A nanobody against an actinomycete acyl-CoA thioester hydrolase

A glutamine sits on a helix of our target, its amide able to both give and accept hydrogen bonds. The site around it includes aromatic and acidic side chains and a stretch of strand. The target is an acyl-CoA thioester hydrolase from Actinomycetes, and our binder is a 116-residue nanobody. Every structure and effect on binding here comes from computation, not experiment.

Here is the target: MSDQFSVRVSVRGYEIDGNGHVSSAVLMQYGQHSRWEALQAAGIDYDVLTARRVGPVSLEETIRYRHEVLAGDELDVTCSYHWGEGHTFRIEQELRRIDGILLAEIANIGGVLDLNSRRLVPDPASYWRQAAARPDVIGL

Here is the starting nanobody: QLQLVESGGGLVQAGGSLRLSCTASGSTDQMGWFRQGPGKEREFVAYIFVLVGITYYADSVKGRFTISRDNAKNTLYLQMNSLKSEDTAVYYCAANTSPFSFLDVWGKGTRVTVSS

The predicted pose of the binder on its target:
Amino acid sequence: MSDQFSVRVSVRGYEIDGNGHVSSAVLMQYGQHSRWEALQAAGIDYDVLTARRVGPVSLEETIRYRHEVLAGDELDVTCSYHWGEGHTFRIEQELRRIDGILLAEIANIGGVLDLNSRRLVPDPASYWRQAAARPDVIGL
Amino acid sequence: QLQLVESGGGLVQAGGSLRLSCTASGSTDQMGWFRQGPGKEREFVAYIFVLVGITYYADSVKGRFTISRDNAKNTLYLQMNSLKSEDTAVYYCAANTSPFSFLDVWGKGTRVTVSS
Repeated sequence: MSDQFSVRVSVRGYEIDGNGHVSSAVLMQYGQHSRWEALQAAGIDYDVLTARRVGPVSLEETIRYRHEVLAGDELDVTCSYHWGEGHTFRIEQELRRIDGILLAEIANIGGVLDLNSRRLVPDPASYWRQAAARPDVIGL
Repeated sequence: QLQLVESGGGLVQAGGSLRLSCTASGSTDQMGWFRQGPGKEREFVAYIFVLVGITYYADSVKGRFTISRDNAKNTLYLQMNSLKSEDTAVYYCAANTSPFSFLDVWGKGTRVTVSS
């Protein structure tokens, strides 16, 4: 449908809590991985973040489960940035099995933390546009 | 408060190997290795998402360094093979303690010197 950023993940038999299910914490780390890959694809890597002394942070995360996720599943984890006004932005993510079945959705409210002042950067969209070689990857 | 303690640094000849360790005093979300060579800026080496085991490497160390974690021991490792003089640096362990933080805890570092 669209040129949406995504990463491919294979669900392994990772350590799960006592229920024998793939935990929400694991699914959220797949989300973090996709968000991180999107930043790197936009040209905002660890060296850029370290030199500028800023870091992406999550302020709110919501996960909605649609189907059971099993070891051996192959997923595409999408990452769509939605920029508004102020110090925060939304990131919407789908965890979709390669046969097209939607397994989970993650809604994230994010910010850019200034590591010196410990305050959010006031205009993160403007900030990332200046830092990124490929700002279109993160919707800028 | 989370503490990170590195060990395993030392003097090694070029072409040699070392394994660095970093023990965390509590839970971590993501962990990584960074280094600072003489007169250089701190640079990224390797990173791991603790639960899913997904790893990242700087181009300069791909194929030579391996990051891994023993979750039962709360210990991060960096296996460094085929060491070069350019790998001489203080190596730092760093961690995100939660999704609401970014590289918020750092160890004091362990020195690696590669002699030719």

Numbering runs sequentially along each chain, without an antibody scheme. That glutamine is target Q29, hydrogen-bonded to binder D29 in the first binding loop, CDR1, and to L51 and V52 in CDR2. CDR3 lies along the target strand from G55 to S58. Each trial starts from the best design so far, and only improvements are carried forward.

We check P99->G in silico, and it looks like a downgrade. This CDR3 proline makes a backbone-to-backbone hydrogen bond with target S58, whereas glycine loses it and only grazes target Q32. Added flexibility may make that pairing less dependable.

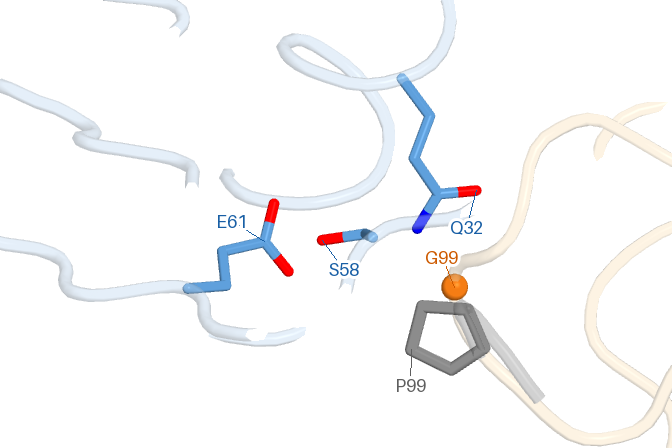
Binder P99->G, with the old side chain gray, the new residue orange, and target Q32, S58 and E61 blue. In every panel, a dashed line is a polar contact in that particular model; some don't hold up in repeat predictions, and the text doesn't count them.

Relative to the best design so far, F102->D makes the predicted interaction far weaker. The CDR3 phenylalanine nestles among target Y46, L49, G55, P56 and L115. With aspartate the binder cannot be placed reliably, plausibly because a small charged group suits this greasy pocket poorly.

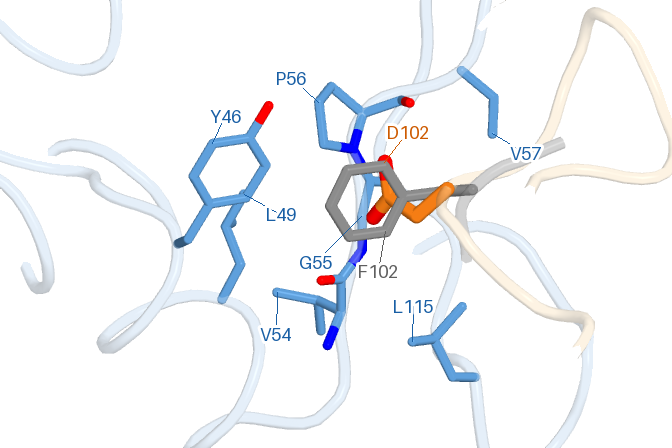
Binder F102->D laid onto the earlier pose, with target Y46, L49, P56 and L115.

The V52->I form of the binder is predicted to grip about as tightly. Both residues hydrogen-bond through their backbone to target Y14 and Q29 and rest against V26, Q29 and Y30. Isoleucine also reaches target E15, to no evident advantage, so valine stays.

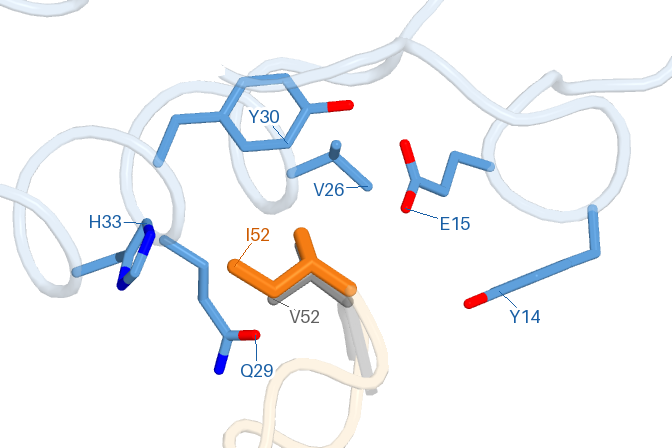
Binder V52->I among target Y14, E15, V26, Q29 and Y30.

Together, V52->W, Y56->T and P99->Q appear highly detrimental to modelled binding. No trustworthy pose emerges. Tryptophan may crowd the valine's niche, and threonine may fall short of target H33 and E37, which the CDR2 tyrosine hydrogen-bonds, but we cannot apportion blame.

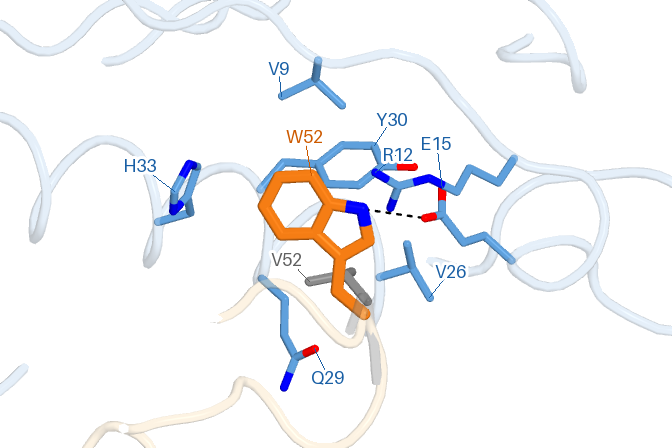
Binder V52->W with target R12, E15, V26, Q29 and Y30.

For predicted binding, I54->V is detrimental. This CDR2 position leans on target H33 either way, while binder D29 loses a hydrogen bond to target Q29. The local contacts do not explain why one methyl group matters.

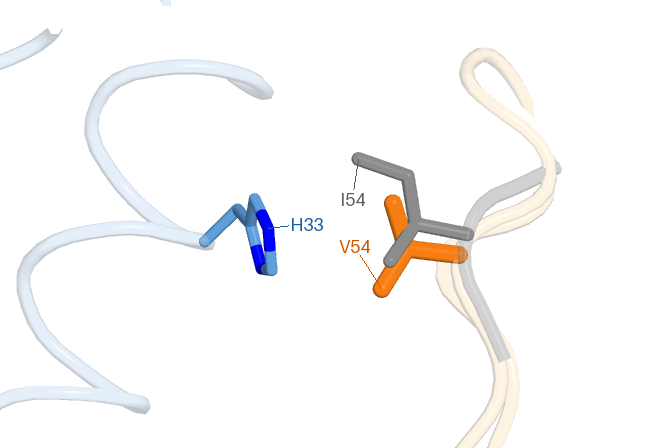
Binder I54->V beside target H33.

Consider F49->G, V52->T and F100->N, which together worsen computed binding greatly. Beforehand, binder F49 covers target Q32 and H33, and F100 meets S58 and L59; afterwards the binder's position is uncertain. All three mutations remove nonpolar surface, a likely shared cause.

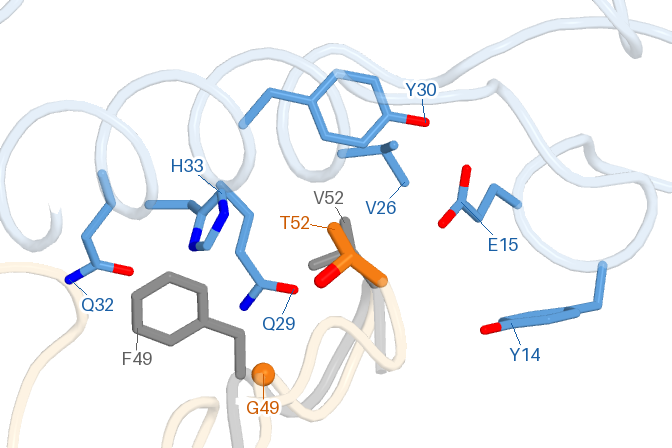
Binder V52->T and F49->G with target V26, Q29, Y30, Q32 and H33.

Checked in silico, Y56->D looks like a large downgrade. The tyrosine hydrogen-bonds to target H33 and E37 and lies against W36. Aspartate leaves no dependable pose, probably because it removes the ring and brings negative charge near E37.

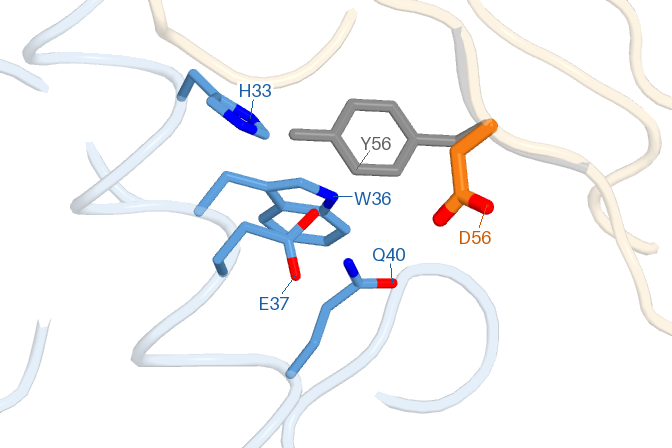
Binder Y56->D laid onto the earlier pose, with target H33, W36, E37 and Q40.

Relative to the best design so far, F49->Y makes the modelled interaction neither clearly stronger nor weaker. The ring stays against target Q32 and H33 and adds a hydrogen bond to the Q32 backbone, while some CDR3 contacts rearrange. Perhaps that bond only repays the cost of stripping water from the hydroxyl. We still hold the starting design.

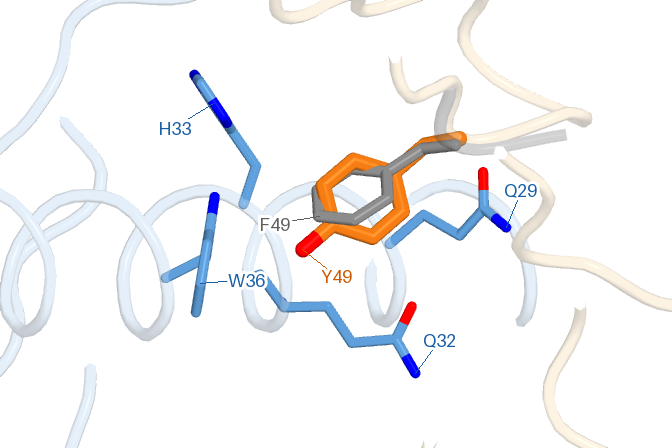
Binder F49->Y with target Q29, Q32, H33 and W36.

The S101->Q form is predicted to grip the target more tightly. In CDR3, serine merely brushes target V57. Glutamine hydrogen-bonds to target R118, as the backbone of binder F102 now does too. The longer side chain seems to reach a partner serine cannot, and we carry Q101 forward.

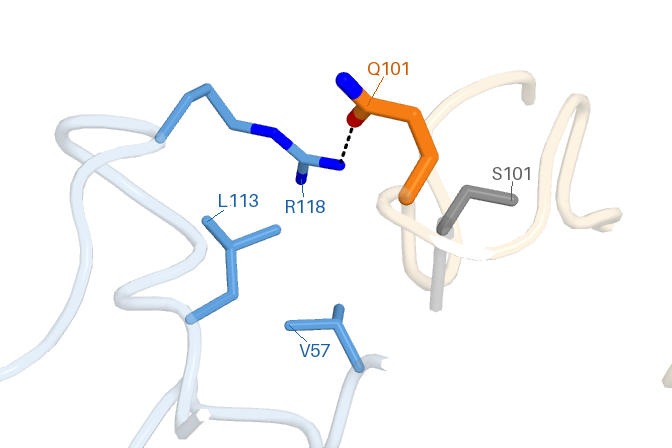
Binder S101->Q with target V57, L113 and R118.

The combination of V52->I, P99->G and F102->Y appears detrimental to computed binding. Binder position 52 loses its bonds to target R12 and Y14, position 99 lets go of S58, and the ring at 102 leaves Y46 and L49 for V57 and L113. Binder D29 also loses hydrogen bonds. A new backbone pairing of Q101 with target P56 apparently cannot compensate, though no single culprit is isolated.

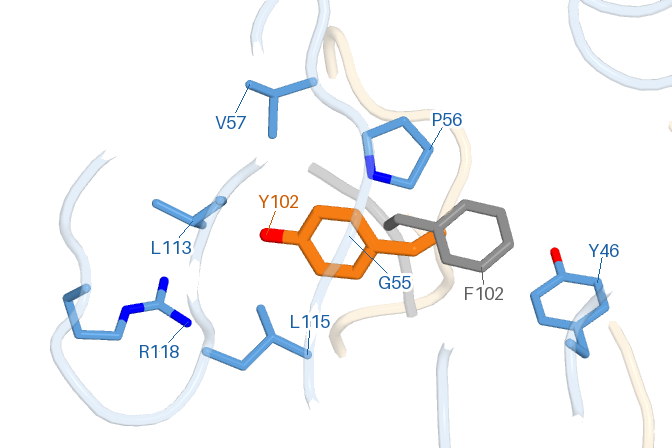
Binder F102->Y, the old binder laid onto the new pose, with target Y46, V57, L113 and L115.

For predicted binding, P99->G alone, now alongside Q101, is detrimental. The bond to target S58 disappears again, as does the one from binder F102 to target R118. Binder F100 picks up target V57 and L113, seemingly too little in return.

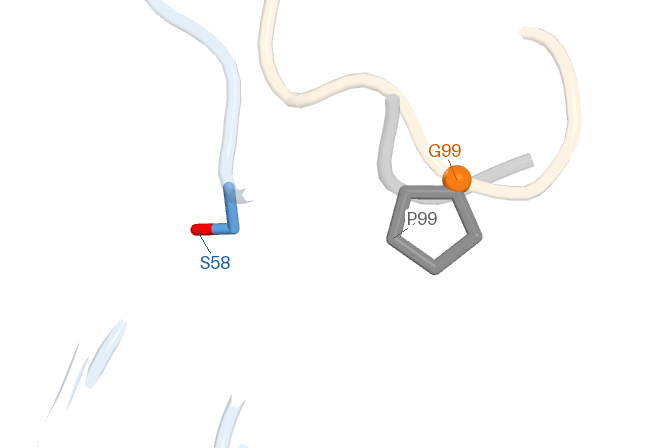
Binder P99->G beside target S58.

Consider V52->Y, which worsens modelled binding sharply. Tyrosine gains a hydrogen bond to target H33 but gives up V26 and the backbone bonds to R12 and Y14. Binder D29, Q30 and Y56 lose hydrogen bonds too. The ring is probably too large for this niche and disturbs its neighbours.

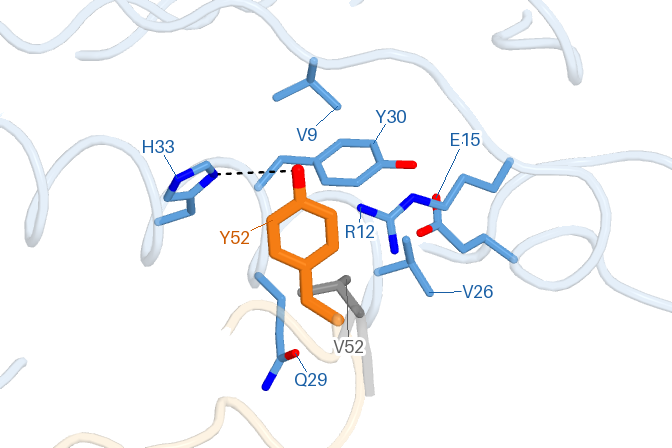
Binder V52->Y among target R12, V26, Q29, Y30 and H33.

We check D29->L, V52->K and D104->Q in silico, and the set looks like a severe downgrade. The complex cannot be modelled with confidence. Leucine cannot reproduce the aspartate's side-chain bonds to target Q29 and Q32, and lysine brings length and charge to the valine's niche. Binder D104 only skims target R118 beforehand, but any of these mutations could contribute.

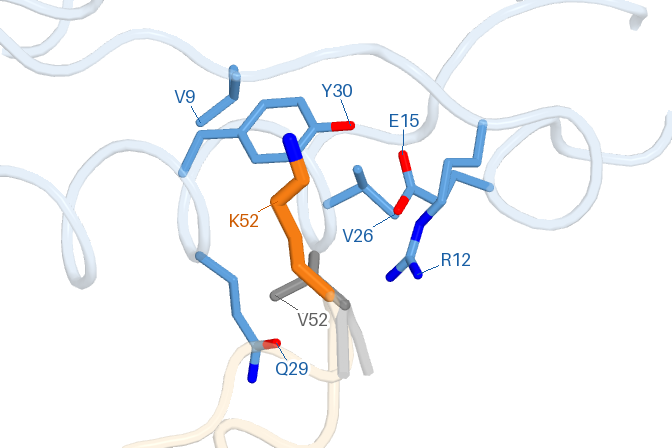
Binder V52->K laid onto the earlier pose, with target R12, E15, V26, Q29 and Y30.

Relative to the best design so far, Q30->H, Y47->M and F102->R make the predicted interaction much weaker. Histidine loses the CDR1 glutamine's bond to target Q32, methionine still touches target Y46, and arginine abandons the pocket, just grazing target L115. The binder shifts and loses its pairing with target S58. The vacated pocket is a reasonable suspect, given F102->D, but this trial cannot prove it.

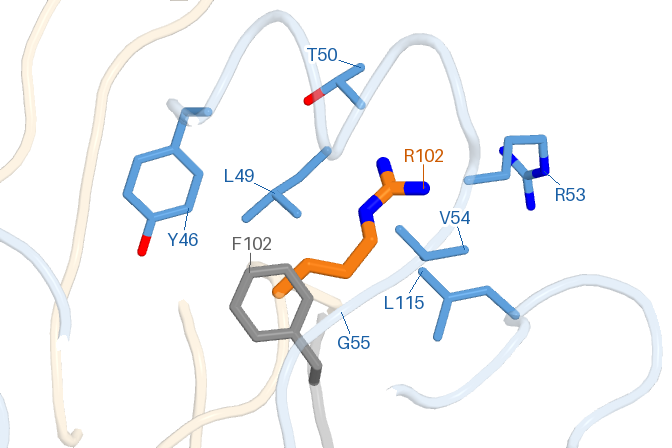
Binder F102->R with target Y46, L49, G55 and L115.

The form carrying V52->I, Y56->R and P99->G is expected to grip more tightly. Arginine trades the tyrosine's contacts with target H33 and W36 for a salt bridge with E37 and a hydrogen bond to Q40. Isoleucine reaches target E15, and glycine this time keeps the bond to S58. Binder Q101 gains a bond to target R35, while the bonds from Q30 to target Q32 and from F102 to target R118 go. Charge pairing is an attractive explanation, since isoleucine alone is neutral and glycine alone unfavorable, but arginine is never tested separately. All three mutations go forward.

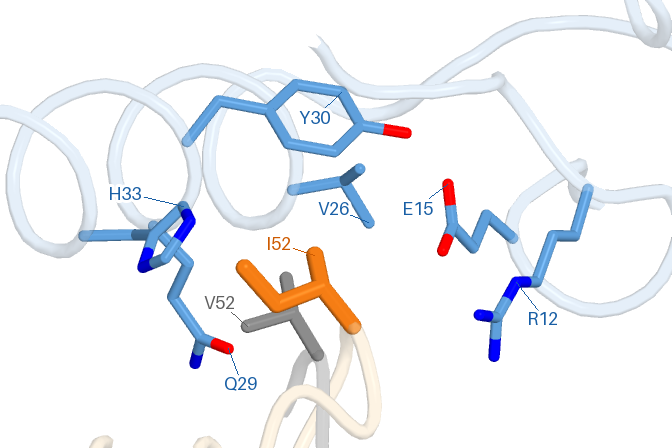
Binder V52->I with target R12, E15, V26, Q29 and Y30.

Q30->V appears beneficial to computed binding. Glutamine, by now hydrogen-bonded to target Y46, gives way to a valine resting on target W36. Binder F49 and Q101 also gain contact with that tryptophan, Q101 adding a hydrogen bond. A compact nonpolar residue may let all three loops close around the indole. We keep V30.

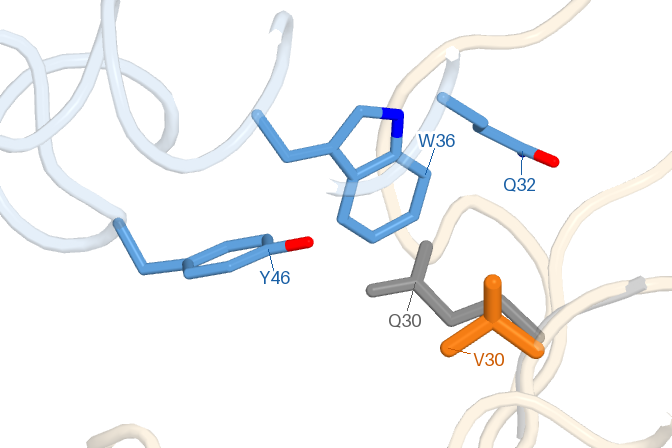
Binder Q30->V with target Q32, W36 and Y46.

For predicted binding, the set G53->A, N96->R and F100->Y is strongly detrimental. Alanine in CDR2 scarcely reaches target R12. In CDR3, arginine turns a glancing contact with target Q32 into a hydrogen bond, and the ring at 100 moves from target L113 to V57. These contacts do not account for so large a loss.

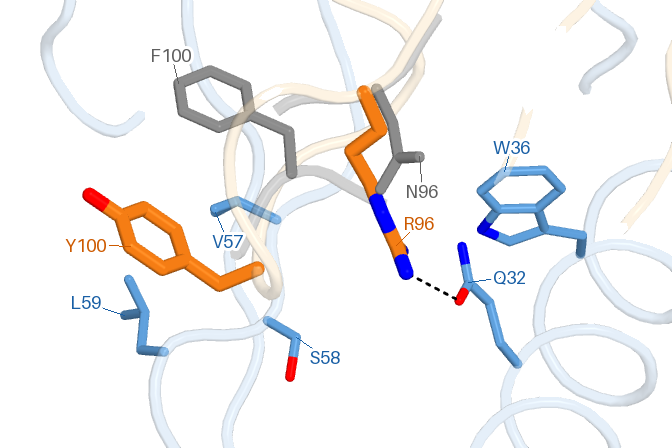
Binder F100->Y and N96->R, the old binder laid onto the new pose, with target Q32, W36 and V57.

The best design overall therefore carries Q30->V, V52->I, Y56->R, P99->G and S101->Q. It is predicted to bind far better than the start, with a confidently modelled interface.

Here is its sequence: QLQLVESGGGLVQAGGSLRLSCTASGSTDVMGWFRQGPGKEREFVAYIFVLIGITRYADSVKGRFTISRDNAKNTLYLQMNSLKSEDTAVYYCAANTSGFQFLDVWGKGTRVTVSS

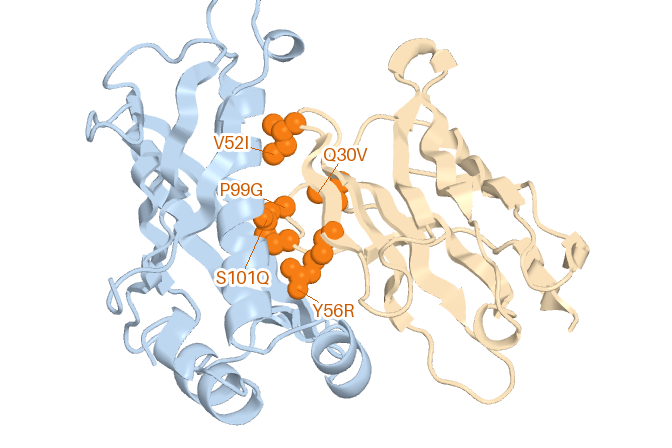
The whole final complex, with the target pale blue, the binder pale orange, and side chains that differ from the start as orange spheres.

So what does this target want? At binder position 102, the predictions favor phenylalanine, filling the pocket of target Y46, L49, G55, P56 and L115. At 52 they favor valine or isoleucine against target V26 and Y30, with the backbone bonded to Q29. Target H33 is well served by phenylalanine or tyrosine at binder 49 and by isoleucine rather than valine at 54. Around target W36, they favor a small nonpolar residue at binder 30 and glutamine's polar reach at 101. Arginine at 56 suits target E37 and Q40, though that evidence comes from a combination. At 99, the backbone pairing with target S58 seems to be what counts, and glycine keeps it only in some settings.

The predictions argue against bulky rings at binder 52, an acid at 56 and charge at 102. They also warn against gaining a new hydrogen bond at the expense of the packing and backbone bonds already in place.